# Shaping a minibinder against TsaE

The target is TsaE from Chlamydiota, a protein involved in making the tRNA modification threonylcarbamoyladenosine. The site combines an exposed strand edge with neighboring loops and a helical patch rich in aromatic residues.

Target sequence: MAQITKIVSSSYKETIQIGIDLSKKLRKKNIVAFLGNLGAGKTTLIKGIVKGLSKENINVNSPTFTYLNIYRADIEIYHFDLYRIKDKNAFFSFGFEEYFSKDGITLIEWAENILEILPKDTIYIKMNHLDDTHPDEAHLHETHITENKREIEISY

Starting minibinder, 67 residues: MRTRTILDTLIIVGDDYRVTIDLVRDEVDGDVTYEIRAVVELNGDRHIFAARDSLEEMLRLVEDFLQ

Here is the predicted structure of the unmutated complex.
């Protein structure tokens, strides 16, 4: 049975803090798969997780031209961005499956491309940008603020 | 049967970085592809780039990554 938790973030700073809080629940060999649309805030959440796992300030980016970034923190962090990966055969050709058994924490953006090979105990985080209110809605000030709003759904 | 052969390697060393660029031949069940693979080591971190089919494009991406 998957446990599902939903969290709403109202800002970049709040998304970072949610990531810091999530990092306290992660242990070595945990695998976290991030799902969601482009621009949903996955990298911002990962910045928070990395900040919570490291004594040093680590510069976390999500360039679409890298498959894997390995950060040296108190525990190693394997940050995958699989947006451009063609299929699971390319994933295996790089030997990336070896990271599932290493003692670090694995964070996978665009995990949709390899869902069938993820371990059974993978943690799934689905992120959605909350839609702007249609022009007919009466809450204009809050509509402006919702550009930073994200729904974060965590499935254990 | 899958095989990977490294046909050539370019290594670029700077003050605080090391770049390894491989020309790779992949063969999967008789189907052959060629690609450029790169790994950048920077400040103790490692960055494995998405494969490209052009050395010039890969070099440009690496330069942009390094600033």
């Amino acid at each position: 049975m998957a446990q599902i938790t939903k969290i709403v973030s109202s800002s970049y700073k709040e998304t970072i803090q949610i990531g810091i809080d999530l990092s306290k629940k992660l242990r070595k060999k945990n695998i976290v798969a991030f799902l969601g649309n482009l621009g949903a805030g996955k990298t911002t959440l990962i910045k928070g997780i990395v900040k919570g796992l490291s004594k040093e300030n680590i510069n976390v980016n999500s360039p679409t031209f890298t498959y894997l970034n390995i950060y040296r923190a108190d525990i190693e962090i394997y940050h995958f961005d699989l947006y451009r990966i063609k299929d699971k055969n390319a994933f295996f050709s790089f030997g990336f499956e070896e990271y599932f058994s290493k003692d670090g924490i694995t964070l996978i953006e665009w995990a949709e491309n390899i869902l069938e090979i993820l371990p059974k105990d993978t943690i799934y985080i689905k992120m959605n940008h909350l839609d702007d209110t249609h022009p007919d809605e009466a809450h204009l000030h809050e509509t402006h603020i919702t550009e930073n709003k994200r729904e974060i759904e965590i499935s254990y | 049967m899958r095989t990977r052969t490294i046909l050539d390697t370019l290594i670029i060393v700077g003050d605080d970085y090391r770049v390894t660029i491989d020309l790779v031949r992949d063969e999967v069940d008789g189907d052959v592809t060629y690609e450029i693979r790169a790994v950048v080591e920077l400040n103790g971190d490692r960055h494995i780039f998405a494969a490209r089919d052009s050395l010039e494009e890969m070099l440009r991406l690496v330069e942009d990554f390094l600033q």

All structures and outcomes here come from computer prediction, and none from an assay. Mutations always refer to the binder, and each mutant is built on and compared with the best design so far.

## 1. L61H

Problem: Binder L61, in the helix, rests against target F65. Does predicted binding get worse or better with L61H?

Solution: Far worse, most likely. The mutant has no reliable modelled pose, leaving the cause unclear, though the starting interface may have little margin for a more polar residue here. The starting design stays.

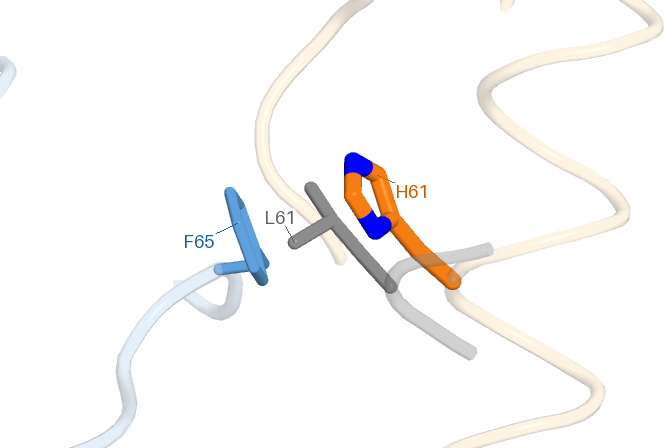
L61H beside target F65, with the old side chain in gray, the new one in orange and target residues in blue. Each close-up shows one of several predicted models, with close polar atoms joined by dashes; the text goes by what most predictions agree on, which may be fewer bonds.

## 2. D45E/R52D

Problem: Binder D45, in strand 4, touches target Y71 and hydrogen-bonds to the backbone of target R72. Binder loop residue R52 lies near the similarly charged target R84. How does D45E/R52D compare in predicted affinity?

Solution: It falls far short and is dropped. Reversing a charge near an arginine looks attractive, but there is no dependable pose to show what either mutation does.

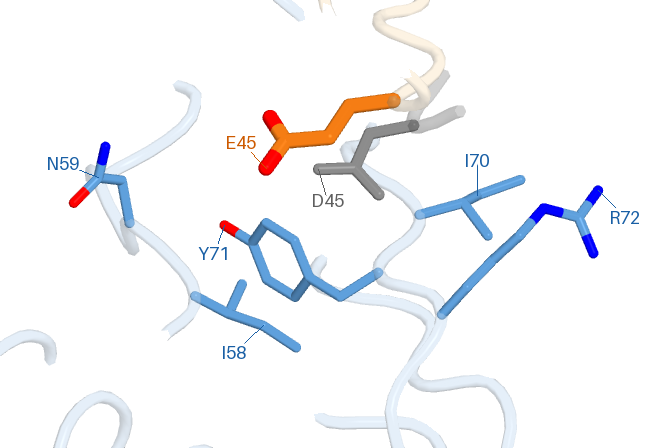
D45E with target I70, Y71 and R72 among its neighbors.

## 3. R2Y/I48Y

Problem: Binder R2, in strand 1, grazes target N89. Binder I48, in strand 4, pairs with the backbone of target Y67 and L68 and nestles against target L68, F94 and F96. Is R2Y/I48Y a help, a hindrance or neither?

Solution: A large hindrance to predicted binding, so it is set aside. The complex cannot be modelled with confidence. Tyrosine may be too bulky and polar for the hydrophobic patch, although its effect is not isolated.

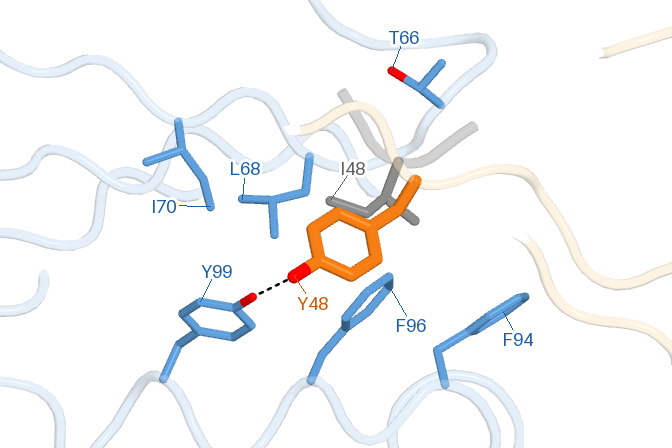
I48Y among target L68, I70, F94, F96 and Y99.

## 4. R2L/R37L

Problem: Binder R37, in strand 3, lies against target F94 and hydrogen-bonds to the backbone and side chain of target S93. Binder R2 only brushes target N89. Would R2L/R37L help or hurt?

Solution: It is predicted to hurt badly, and the starting design stays. No trustworthy pose emerges. Leucine's side chain cannot make arginine's hydrogen bonds, which suggests a cost at position 37, but R2L may contribute.

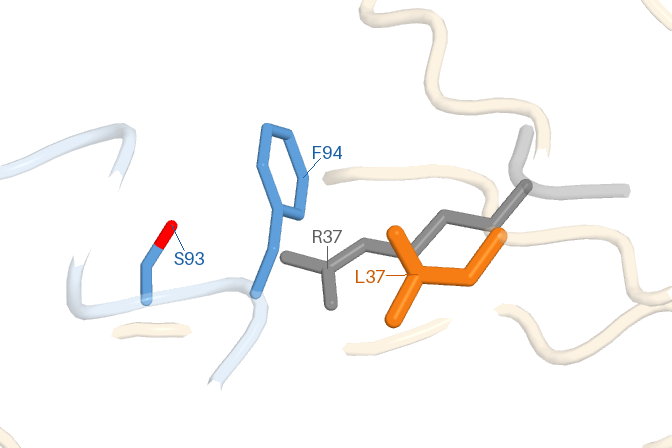
R37L next to target S93 and F94.

## 5. A51P

Problem: Binder A51, in the loop after strand 4, hardly reaches target Y67 and F94. Does A51P improve binding?

Solution: Yes, predicted binding goes up, and A51P is carried forward. The proline settles against both aromatic residues. Its ring probably fills space that alanine leaves open, and it may also stiffen the loop.

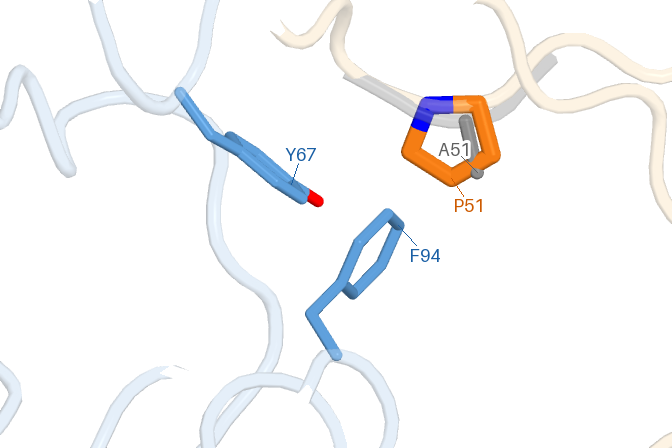
A51P with target Y67 and F94.

## 6. R37F/R46V

Problem: Binder R37 hydrogen-bonds to target S93 and touches target F94. Binder R46, in strand 4, meets target I70 through backbone pairing and packing. Does R37F/R46V make a weaker binder?

Solution: Yes, a far weaker one in the prediction, and it is not kept. Binder V46 preserves the contacts with target I70. Binder F37 still touches target F94 but loses the hydrogen bonds to target S93, the likelier cause in this pair.

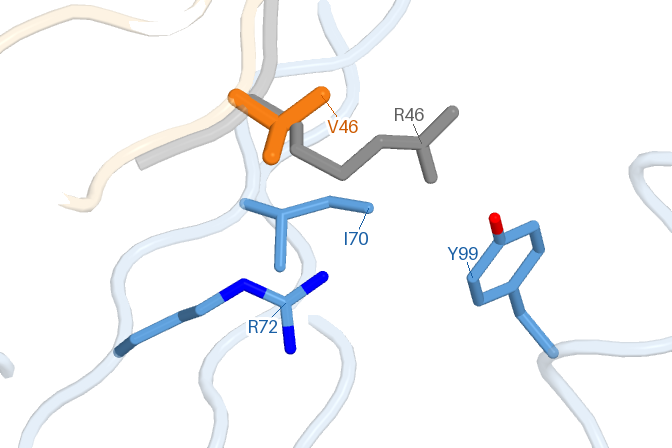
R46V near target I70, R72 and Y99.

## 7. A50L

Problem: Binder loop residue A50 makes a backbone hydrogen bond with target F65 and sits against target Y67. Does predicted binding get worse or better with A50L?

Solution: Far worse, most likely, so alanine stays. The mutant's placement is uncertain, but with the backbones this close there may be no room for leucine.

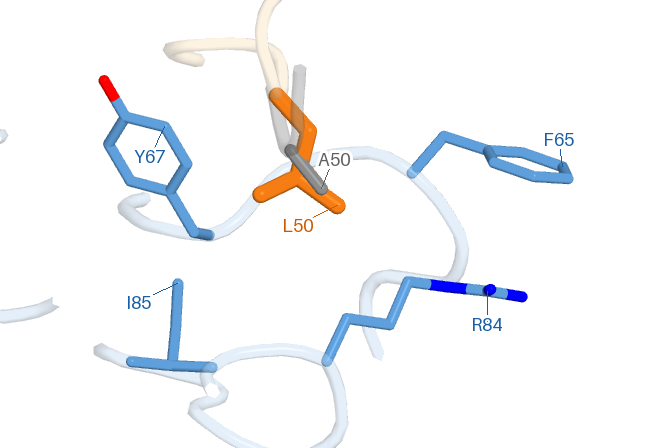
A50L amid target F65, Y67, R84 and I85.

## 8. E35W

Problem: Binder E35, in strand 3, makes only glancing contact with target F94. How does E35W compare with the best design so far?

Solution: Its predicted affinity falls far short, and it is dropped. Tryptophan does lie against target F94, but binder R37 loses its hold on target S93 and F94. The large ring seems to displace a more useful neighbor.

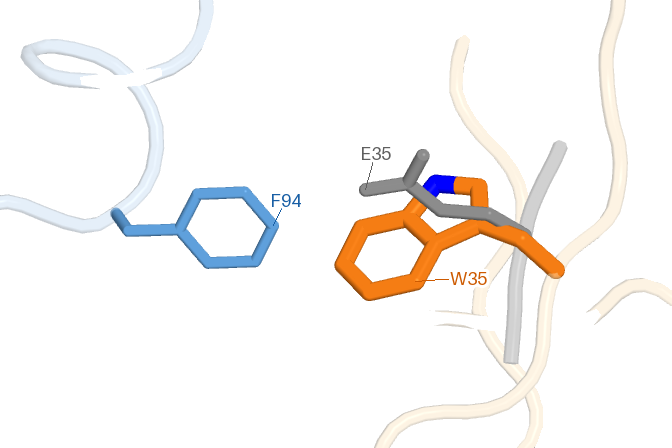
E35W beside target F94.

## 9. R4H/R46A

Problem: Binder R4, in strand 1, hydrogen-bonds to the backbone of target S93, while binder R46 pairs with and leans on target I70. What is the verdict on R4H/R46A: help, hindrance or neither?

Solution: Neither, really. Predicted binding is about the same, and the pair is not adopted. Binder H4 only skims target S93, while binder A46 retains the backbone bond and packing with target I70. Neither arginine appears essential.

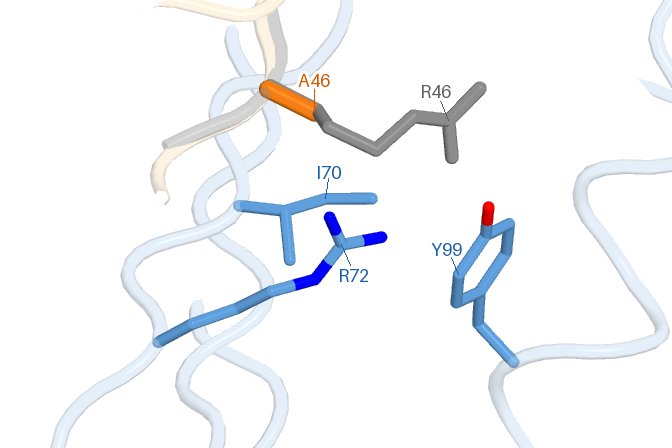
R46A with target I70, R72 and Y99.

## 10. I48M

Problem: The side chain of binder I48 fits against target L68, F94 and F96. Would I48M help or hurt the interaction?

Solution: It is expected to hurt greatly, so isoleucine stays. Methionine keeps the backbone pairing and the contact with target L68 but loses target F94 and F96. Hydrophobicity alone seems insufficient: the patch probably suits isoleucine's branched shape better than a flexible, unbranched chain.

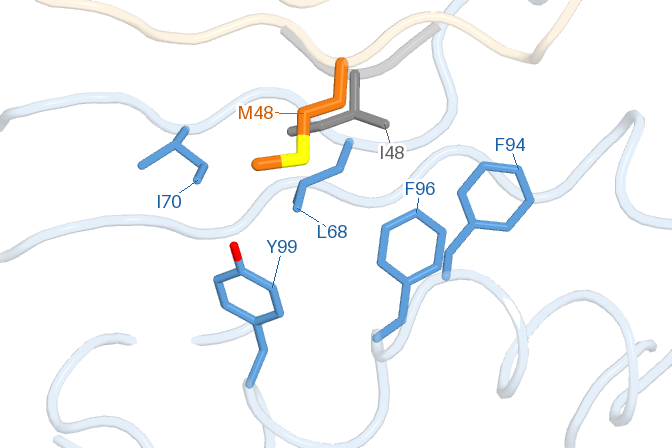
I48M among target L68, I70, F94, F96 and Y99.

## 11. R37K/I48V/F49P/L61R

Problem: Binder R37 engages target S93 and F94, and binder I48 occupies the hydrophobic patch. Binder F49, in strand 4, covers target F65 and T66, and binder L61 also meets target F65. Does R37K/I48V/F49P/L61R improve binding?

Solution: No, predicted binding is far worse, and nothing is carried forward. No reliable pose is found. Proline lacks a backbone NH and could distort the pairing strand, while valine offers less bulk, but the mutations cannot be judged separately.

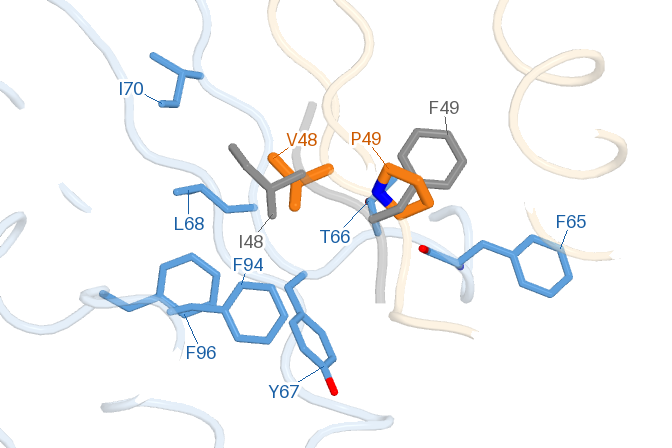
I48V and F49P laid onto the earlier design's pose, near target F65, T66, L68, F94 and F96.

## 12. R2I/R4V/D45N/L61H

Problem: In the best design so far, binder R2 and R4 hydrogen-bond to the backbones of target N89 and S93, respectively. Binder D45 contacts target Y71 and R72, and binder L61 touches target F65. Does R2I/R4V/D45N/L61H weaken binding?

Solution: No, it is predicted to be far stronger, and all four mutations are carried forward. Binder I2 lies against target F92 and S93, and binder V4 against target S93. Binder D26 gains a hydrogen bond to target S93, and binder V28 reaches target N89. Binder N45 and H61 keep their predecessors' contacts.

Shorter nonpolar side chains may let the sheet sit closer to the target's helical patch, though no mutation can be credited alone. L61H, so costly by itself in the starting design, is accommodated here, suggesting that its effect depends on context.

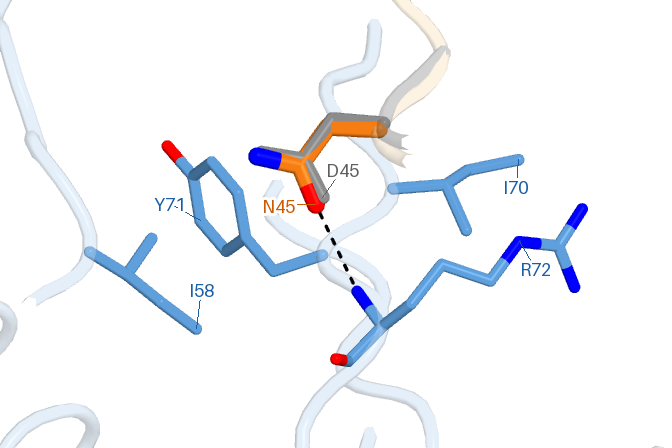
D45N alongside target I58, I70, Y71 and R72.

## 13. D26V/R46T

Problem: Binder D26, in strand 2, now hydrogen-bonds to target S93, and binder R46 runs alongside target I70. Does predicted binding get worse or better with D26V/R46T?

Solution: Better, most likely, and both mutations are kept. Binder V26 scarcely contacts target S93, but binder T46 holds on to target I70 and adds a hydrogen bond to target R72. A neutral hydroxyl plausibly suits that arginine better than another positive charge does, although D26V may share the credit.

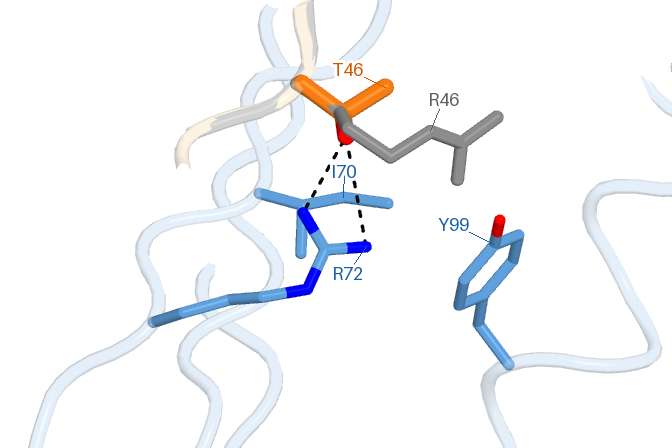
R46T beside target I70, R72 and Y99.

## 14. H61R

Problem: Binder H61 rests on target F65 from the helix. How does H61R compare with the best design so far?

Solution: It matches it closely in predicted affinity, and histidine stays. Arginine also lies against target F65, so in this background the contact seems to accept quite different side chains.

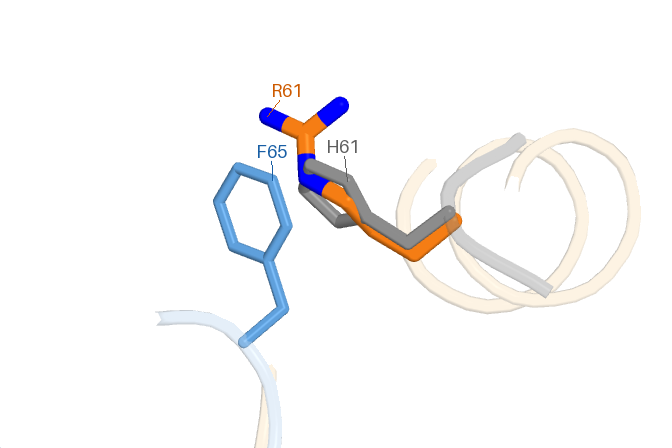
H61R next to target F65.

## 15. R37V

Problem: Binder R37 still hydrogen-bonds to target S93 and leans on target F94. Is R37V a help, a hindrance or neither?

Solution: A major hindrance to predicted binding, so arginine stays. Valine retains contact with target F94 but loses the hydrogen bonds to target S93. As a lone mutation, it gives the clearest sign that nonpolar packing cannot replace a long hydrogen-bond donor here.

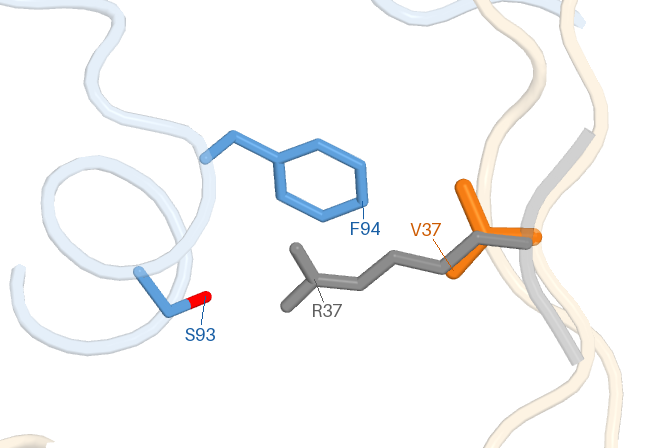
R37V with target S93 and F94.

## 16. R37I/T46Q/I48T/F49W

Problem: Binder R37 holds target S93 and F94. Along strand 4, binder T46 meets target I70 and R72, binder I48 fills the hydrophobic patch, and binder F49 covers target F65 and T66. Would R37I/T46Q/I48T/F49W help or hurt?

Solution: It is predicted to hurt severely and is discarded. Without a dependable pose, the cause is uncertain. Removing the donor at position 37 and putting a polar group at position 48 are both plausible costs.

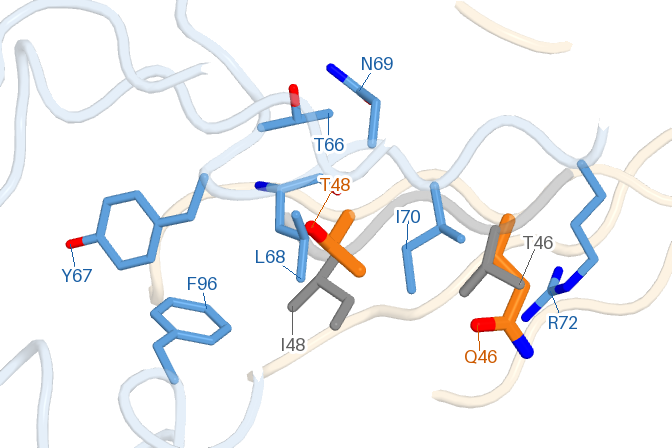
I48T and T46Q laid onto the earlier design's pose, near target L68, I70, R72 and F96.

## 17. I2V/R37K/F49Q/R52K

Problem: Binder I2 now touches target N89 and S93, and binder R37 engages target S93 and F94. Binder F49 lies over target F65 and T66, and binder R52 sits near target R84. Does I2V/R37K/F49Q/R52K improve binding?

Solution: No, it is predicted to bind worse and is not kept. Binder V2 adds contact with target F92, and binder K37 preserves arginine's contacts. Binder Q49 hydrogen-bonds to target T66 but leaves target F65, which binder A50 now rests against and binder K52 grazes. Lost aromatic packing may explain the decline, though the other mutations could contribute.

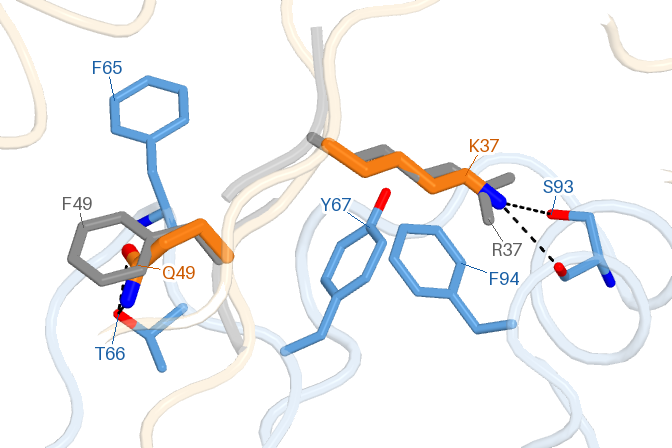
F49Q and R37K with target F65, T66, Y67, S93 and F94.

## The final design

The best design overall carries R2I/R4V/D26V/D45N/R46T/A51P/L61H and is predicted to bind far better than the start, with a confidently modelled interface.

Final sequence: MITVTILDTLIIVGDDYRVTIDLVRVEVDGDVTYEIRAVVELNGNTHIFAPRDSLEEMLRHVEDFLQ

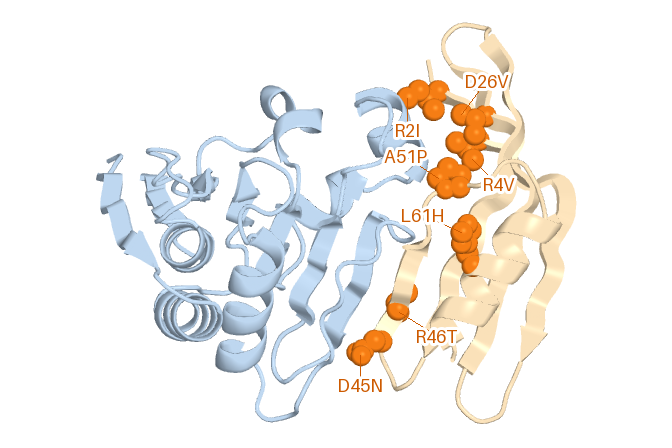
The whole final complex, with the target in pale blue, the binder in pale orange and side chains that differ from the start as orange spheres.

## What this target wants

The predictions favor a binder whose strand 4 and following loop pair with the target's backbone from F65 to R72. Along that stretch, they favor isoleucine at binder position 48 against target L68, F94 and F96, a small residue at 50, and proline at 51 against target Y67 and F94. Phenylalanine at binder position 49 and threonine at 46 also look suitable, though the evidence comes from combined mutations.

At the helical patch, the predictions favor a long donor such as binder R37 reaching target S93. Compact nonpolar residues at binder positions 2, 4 and 26 accompany the gains, while position 61 accepts histidine or arginine in the improved background.

They disfavor nonpolar replacements at binder position 37, a bulky ring beside it at 35, extra bulk at 50, and unbranched or probably polar side chains at 48. Proline within the pairing strand is also likely best avoided.